# Nanobody substitutions at the surface of CcdB

CcdB is a bacterial toxin that poisons DNA gyrase.

Target sequence: MTDQFDVYANVGQNKNIPYVVVVQSKIFDASPRRVVVPLVRKSTHSPTPSRFTPELTVSGHSVILQPLEMTSVPLAALSKPAGSLKDQGQTIIDALDELFTRSFG

The site combined a largely nonpolar strand surface (V20, V36, P38, T71, S72, V73 and P74) with A77 in a helix. Around it lay the loop residues N10 to N14 and I17, and two charged side chains, R33 in a strand and E69 in a loop.

The binder was a 125-residue nanobody, numbered here sequentially along the chain.

Starting design: DVQLVESGGGLVQPGGSLRLSCAASGRISSRHAMGWFRQAPGKAREFVVAINSRGSTNDAVSLEGRFTISRDNAKNTVYLQINSLRPEDTAVYYCASPAVFTSSLRLFELAIDYWGQGTLVTVSS

Structure prediction before any mutation:
Amino acid sequence: MTDQFDVYANVGQNKNIPYVVVVQSKIFDASPRRVVVPLVRKSTHSPTPSRFTPELTVSGHSVILQPLEMTSVPLAALSKPAGSLKDQGQTIIDALDELFTRSFG
Amino acid sequence: DVQLVESGGGLVQPGGSLRLSCAASGRISSRHAMGWFRQAPGKAREFVVAINSRGSTNDAVSLEGRFTISRDNAKNTVYLQINSLRPEDTAVYYCASPAVFTSSLRLFELAIDYWGQGTLVTVSS
């Protein structure tokens, strides 16, 4: 069971993507899959954060949301909880709105 | 009713090459991403390489390009070409695929729904 903006550790090998955040609304909880967005590690070579790719903090680590890498994963892959970004949920929603909104500057 | 069936494993000498095959059936088609993982004795399963429906690939950085994935859409089959084999490449190699179509290979490891039974590759002199 997951809530919107719950954070999970990425159990894969890509150490530049330590976490994923669930962006899926609770009305879809019956689905065996969850829509997630990767949170990439901030480094001296990271792109500058923007409204579309905001900087967030997970367990004291600075990470950058990557909406263009949004992915559907099976619920079982979300095995290692790493907190929640619910208190920054509006920032995440605003970034996703940039992805989906037509003609709005 | 999804099946992923690997073949082509065996015993090879260091410096040799092998080509592994994975035949997919059921709901898995040329529109799905597919990839390869491996598990050495006593170690966790690790990502090797993946290919999406458009032929773009993503491989593990540590493998230095020695592992090449390709696909034959007519046969619904993916291949893993392994060159310059080393003893540390000894592992069971697994084919894998998500159940859904995915546009990104960056989270391929998390998206997997189906696994093959595996084929053993042993590299020894």

Apart from a hydrogen bond between framework residue E46 and target Q13, its contacts came from CDR3, the third hypervariable loop. Each variant was made from the best design so far, the working design, and compared with it. All structures and binding effects came from computation, with nothing measured.

## 1. D113->E

Introducing D113->E left predicted binding about steady. The CDR3 aspartate formed a salt bridge with target R33, and glutamate, with the same charge and one more methylene, did likewise. The extra reach added no contact, and the starting design remained the working design.

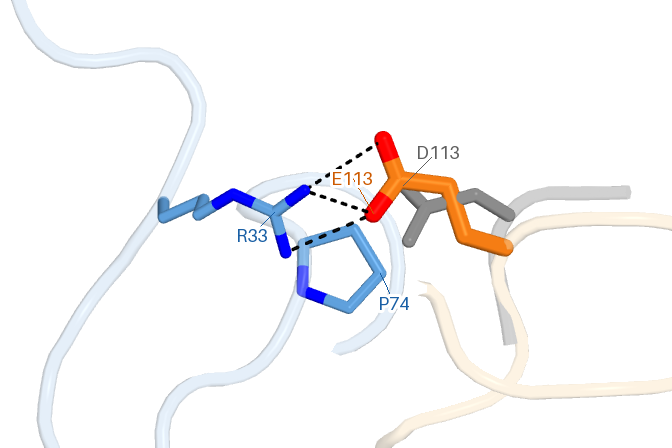
D113->E near target R33 and P74, with the old side chain gray, the new one orange and target residues blue. In every panel, a dashed line is a polar contact in that particular model; a bond that most other predictions lack is treated as absent in the text.

## 2. L110->E

With L110->E in the binder, predicted binding weakened sharply. This CDR3 leucine had rested against target V20, V73 and A77, whereas the variant could not be placed reliably on the target. A carboxylate among those nonpolar side chains would probably shed water without finding a compensating partner. Leucine stayed.

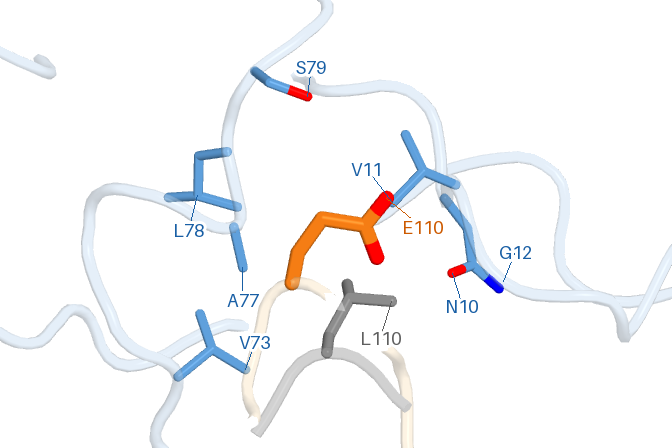
L110->E superimposed on the earlier design's pose, with target residues including N10, V73 and A77.

## 3. L110->Y

The L110->Y variant's modelled grip was far looser than before. Again no dependable binding mode replaced the leucine's contacts with target V20, V73 and A77. Tyrosine offers plenty of nonpolar surface, so its large, rigid ring or its hydroxyl may have been the difficulty. It was set aside.

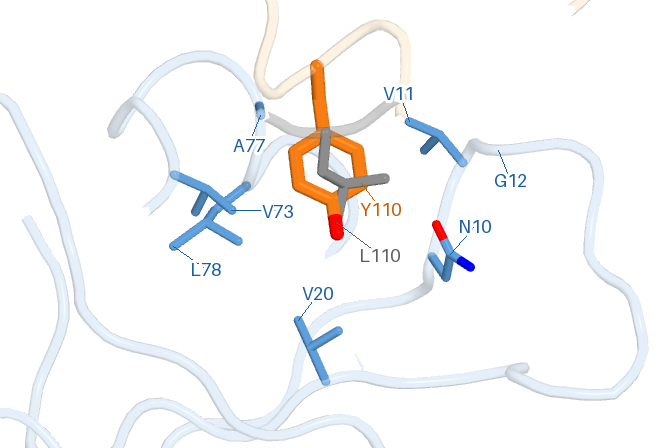
L110->Y superimposed on the earlier design's pose, with target residues including V20, V73 and A77.

## 4. I112->V

Against the working design, I112->V raised predicted affinity. The CDR3 isoleucine only grazed target P74, as did the valine, so the contacts did not explain the gain. Removing one carbon while keeping the beta branch may have helped the loop settle. V112 was carried forward.

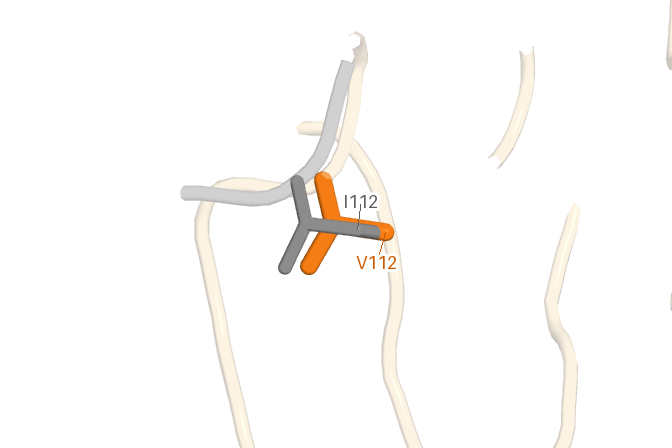
I112->V, with no target residue near enough to be drawn.

## 5. R106->Q

Relative to the working design, R106->Q was predicted to bind better. The CDR3 arginine had lain against target I17 and E69 without forming a salt bridge, and glutamine kept the contact with E69. A shorter, neutral side chain may have been cheaper to immobilize and partly bury than an unpaired arginine. Q106 joined V112 in the working design.

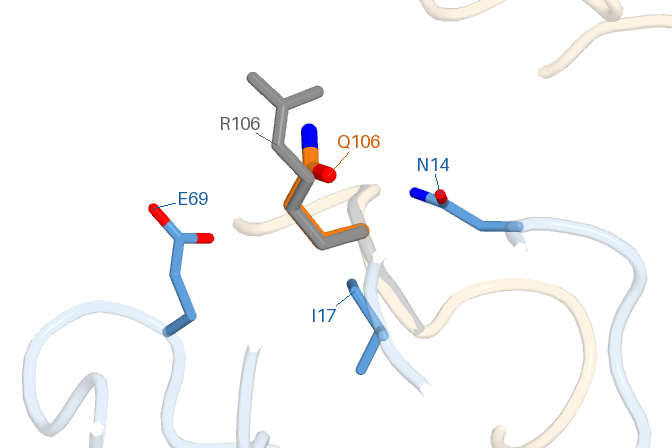
R106->Q with target N14, I17 and E69.

## 6. L107->Y

Introducing L107->Y gave much looser predicted binding. This CDR3 leucine had nestled among target I17, V20, P38 and T71, and the tyrosine variant had no trustworthy docked position. The hollow probably suited a branched aliphatic side chain better than a long ring with a polar tip. L107 was retained.

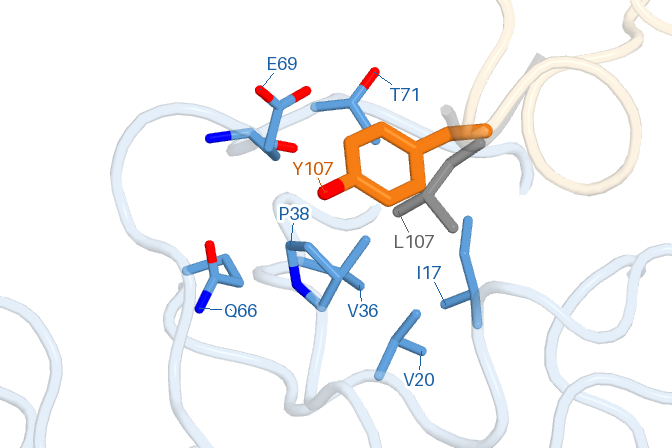
L107->Y with target residues including I17, V20, P38 and T71.

## 7. V100->Q

With V100->Q in the binder, predicted binding weakened. Both side chains at this CDR3 position leaned against target R33, and in the variant binder Q106 also reached target I17, so no lost contact accounted for the result. Compact valine may have supported the arginine better than a flexible, polar glutamine. V100 stayed.

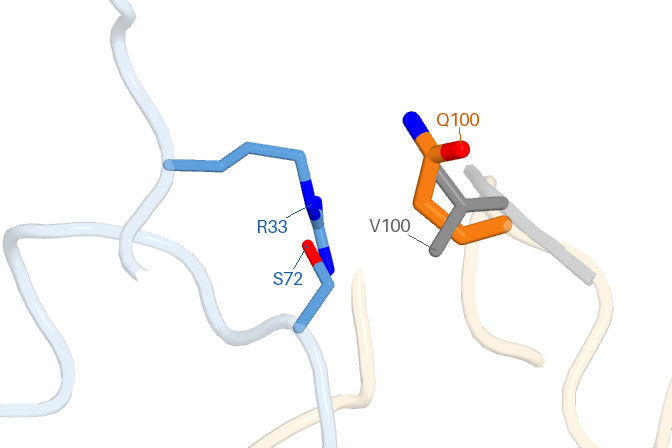
V100->Q with target R33 and S72.

## 8. Q106->N

The Q106->N variant's computed grip was looser than before. Where glutamine had rested against target E69, asparagine hydrogen-bonded to it and touched I17, but binder S104 lost its close packing with E69. The shorter amide may have made its bond at the expense of the neighboring fit. The working design kept Q106.

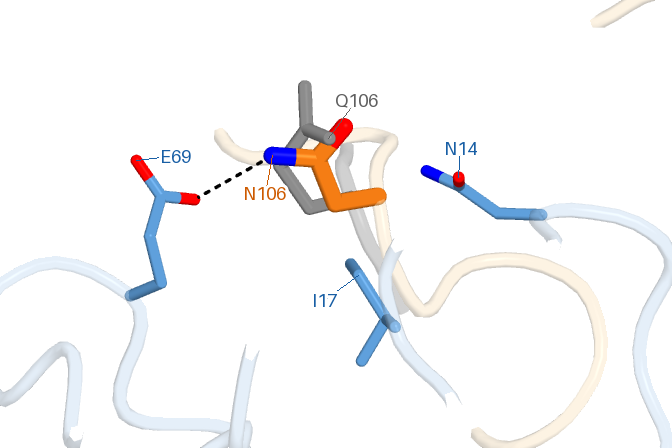
Q106->N with target N14, I17 and E69.

## 9. E109->Q

Against the working design, E109->Q lowered predicted affinity. The CDR3 glutamate had lain along target G12 and Q13 and hydrogen-bonded to the Q13 backbone. Glutamine kept that bond and the G12 contact but lost the packing against Q13, while binder L110 picked up target V11. A carboxylate is a stronger acceptor than an amide and may have held this loop more firmly. E109 was kept.

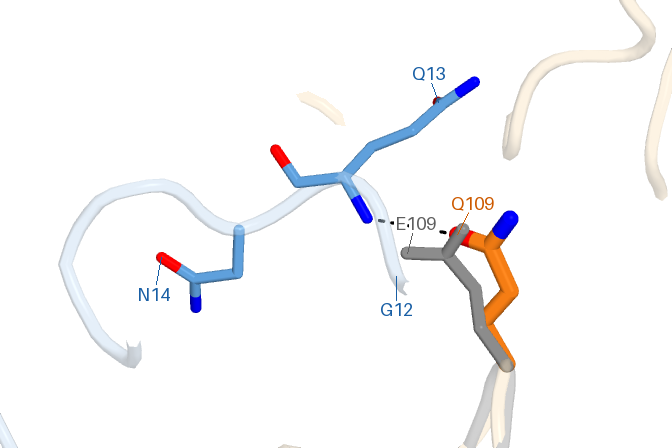
E109->Q with target G12, Q13 and N14.

## 10. L110->V

Relative to the working design, L110->V was predicted to bind worse. By this stage the leucine contacted target N10, V73 and A77, whereas valine touched only V11. It was probably too short to reach across the patch, and was not adopted. Together with the glutamate and tyrosine results, this suggested that both shape and nonpolar character mattered here.

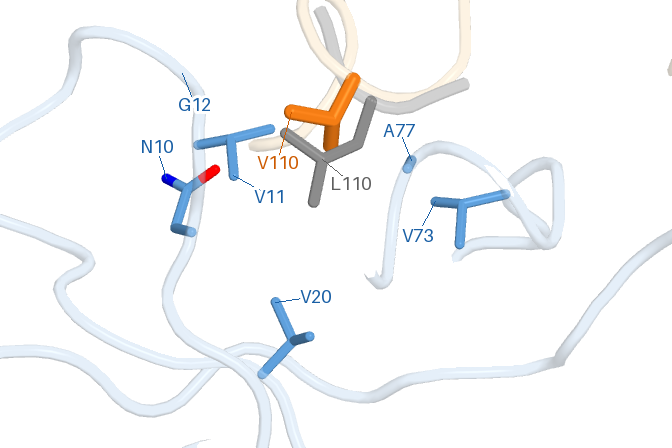
L110->V with target residues including N10, V11, V73 and A77.

## 11. L107->E

Introducing L107->E loosened predicted binding greatly. The leucine's contacts with target I17, V20, P38 and T71 gave way to a complex too uncertain to interpret. Glutamate would presumably have buried a charge in a mostly nonpolar hollow, close to the like-charged target E69. L107 remained.

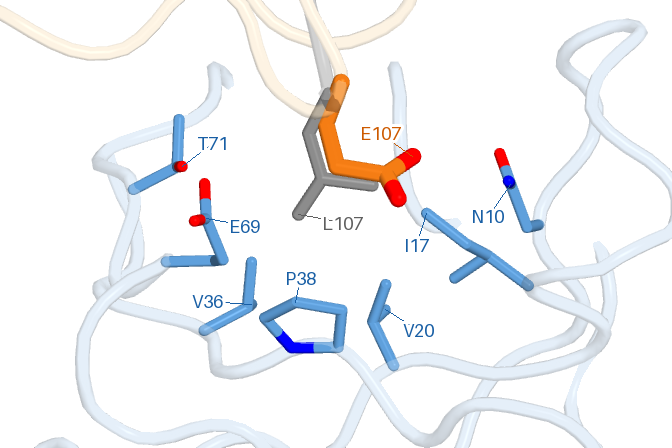
L107->E superimposed on the earlier design's pose, with target residues including I17, V20, P38 and E69.

## 12. L110->Y

When L110->Y was introduced again, now alongside V112 and Q106, predicted binding weakened severely. Leucine had met target N10, V73 and A77, but the variant once more lacked a credible placement. The intervening substitutions had apparently done nothing to accommodate the ring, and leucine was retained.

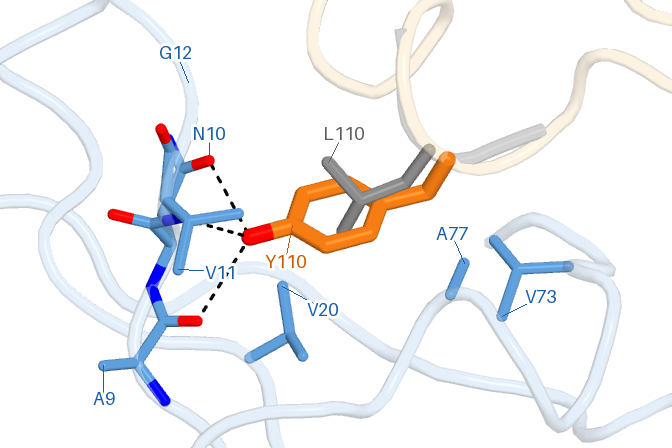
L110->Y with target residues including N10, V20, V73 and A77.

## 13. S104->G

The S104->G variant's predicted grip was far looser than before. The CDR3 serine had sat snugly against target E69 and hydrogen-bonded to it, while glycine merely brushed E69 and T71. The backbones of binder L105 and Q106 formed hydrogen bonds to E69, and Q106 touched target I17, but these did not compensate. Losing the hydroxyl and making the loop more flexible could both have contributed. S104 stayed.

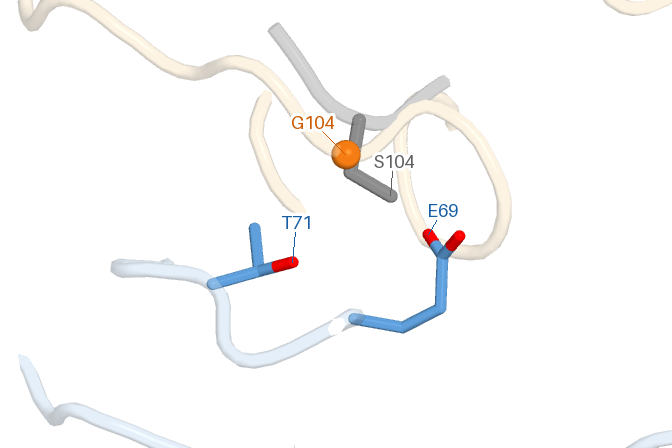
S104->G with target E69 and T71.

## 14. D113->E

Against the working design, which now held V112 and Q106, D113->E raised predicted affinity. Glutamate preserved the salt bridge with target R33 and also lay against P74, a contact it had not made in the first variant. The earlier substitutions may have let its longer side chain reach the proline, though neither was tested separately for that effect. E113 was carried forward.

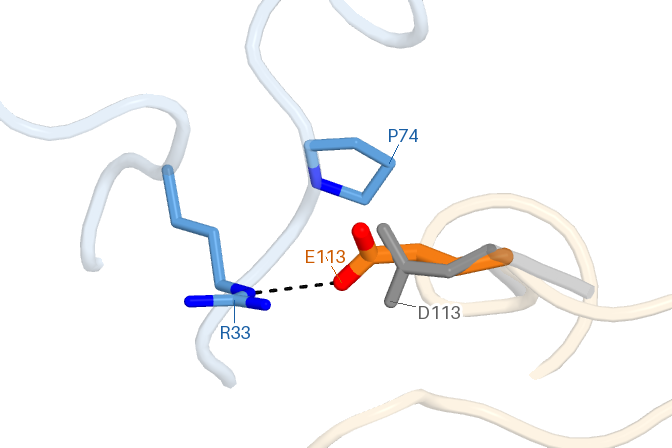
D113->E with target R33 and P74.

## 15. F101->V

Relative to the working design, F101->V was predicted to bind about the same. Neither side chain at this CDR3 position made persistent contact with the target, which probably explained why so large a change in size mattered so little. F101 was left in place.

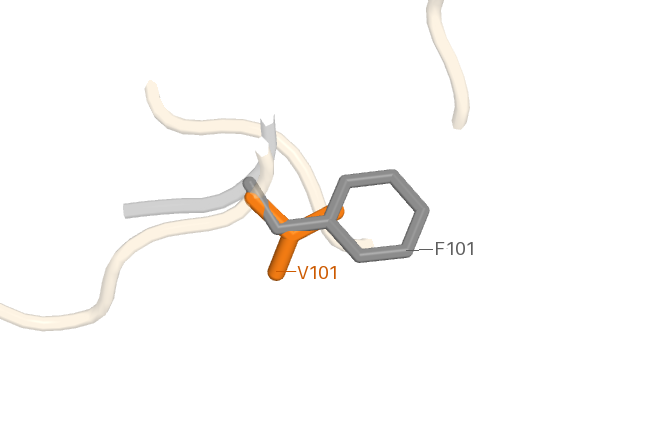
F101->V, with no target residue near enough to be drawn.

## 16. L107->Y

Introducing L107->Y into the design carrying E113 again gave much looser predicted binding. Leucine had been seated against target V20, P38 and T71, while the tyrosine variant could not be positioned with any assurance. As before, the ring probably did not fit the hollow, and L107 was kept.

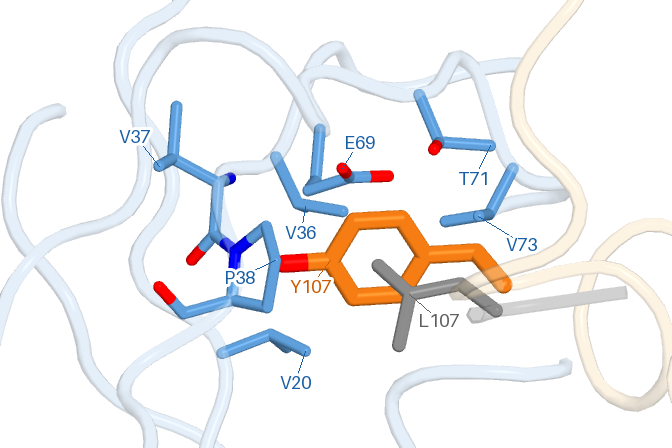
L107->Y superimposed on the earlier design's pose, with target residues including V20, P38 and T71.

## The final design

The best design was variant 14, which combined R106->Q, I112->V and D113->E. It was predicted to bind far better than the starting design, although its modelled interface was only moderately certain.

Final sequence: DVQLVESGGGLVQPGGSLRLSCAASGRISSRHAMGWFRQAPGKAREFVVAINSRGSTNDAVSLEGRFTISRDNAKNTVYLQINSLRPEDTAVYYCASPAVFTSSLQLFELAVEYWGQGTLVTVSS

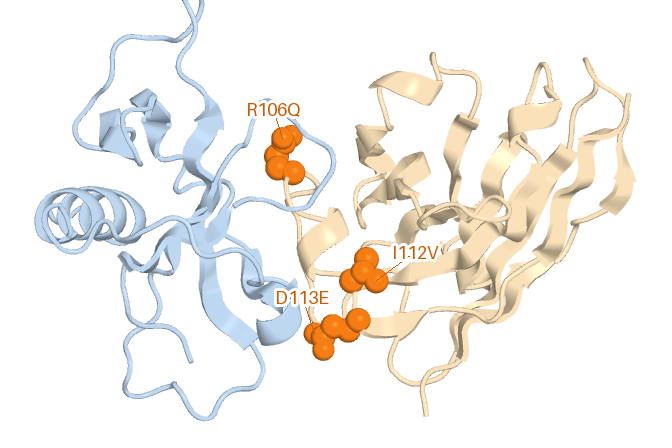
The final complex, with the target pale blue, the binder pale orange and the side chains that differ from the start as orange spheres.

## What CcdB wants from a binder

The predictions favored a CDR3 anchored by leucines, with L107 against target V20, P38 and T71, and L110 against V73 and A77. Glutamate and tyrosine were heavily penalized at both positions, and valine lost ground at 110. These nonpolar patches appeared to need a medium-sized aliphatic side chain, without charge or aromatic bulk.

Around this core, the models favored serine at binder position 104 to hydrogen-bond with target E69, and glutamine over arginine or asparagine at 106, beside I17 and E69. Glutamate was preferred to glutamine at 109, facing the Q13 backbone. Target R33 was best served by compact V100 and an acid at 113, where glutamate also reached P74 once Q106 and V112 were present. Valine was preferred at 112 despite scant contact, and position 101 tolerated a smaller side chain.

Beyond disturbing the leucines, the changes to avoid were glycine at 104 and glutamine at 100. A new hydrogen bond was not enough by itself either, since the variants at 104 and 106 that gained such bonds were predicted to bind worse.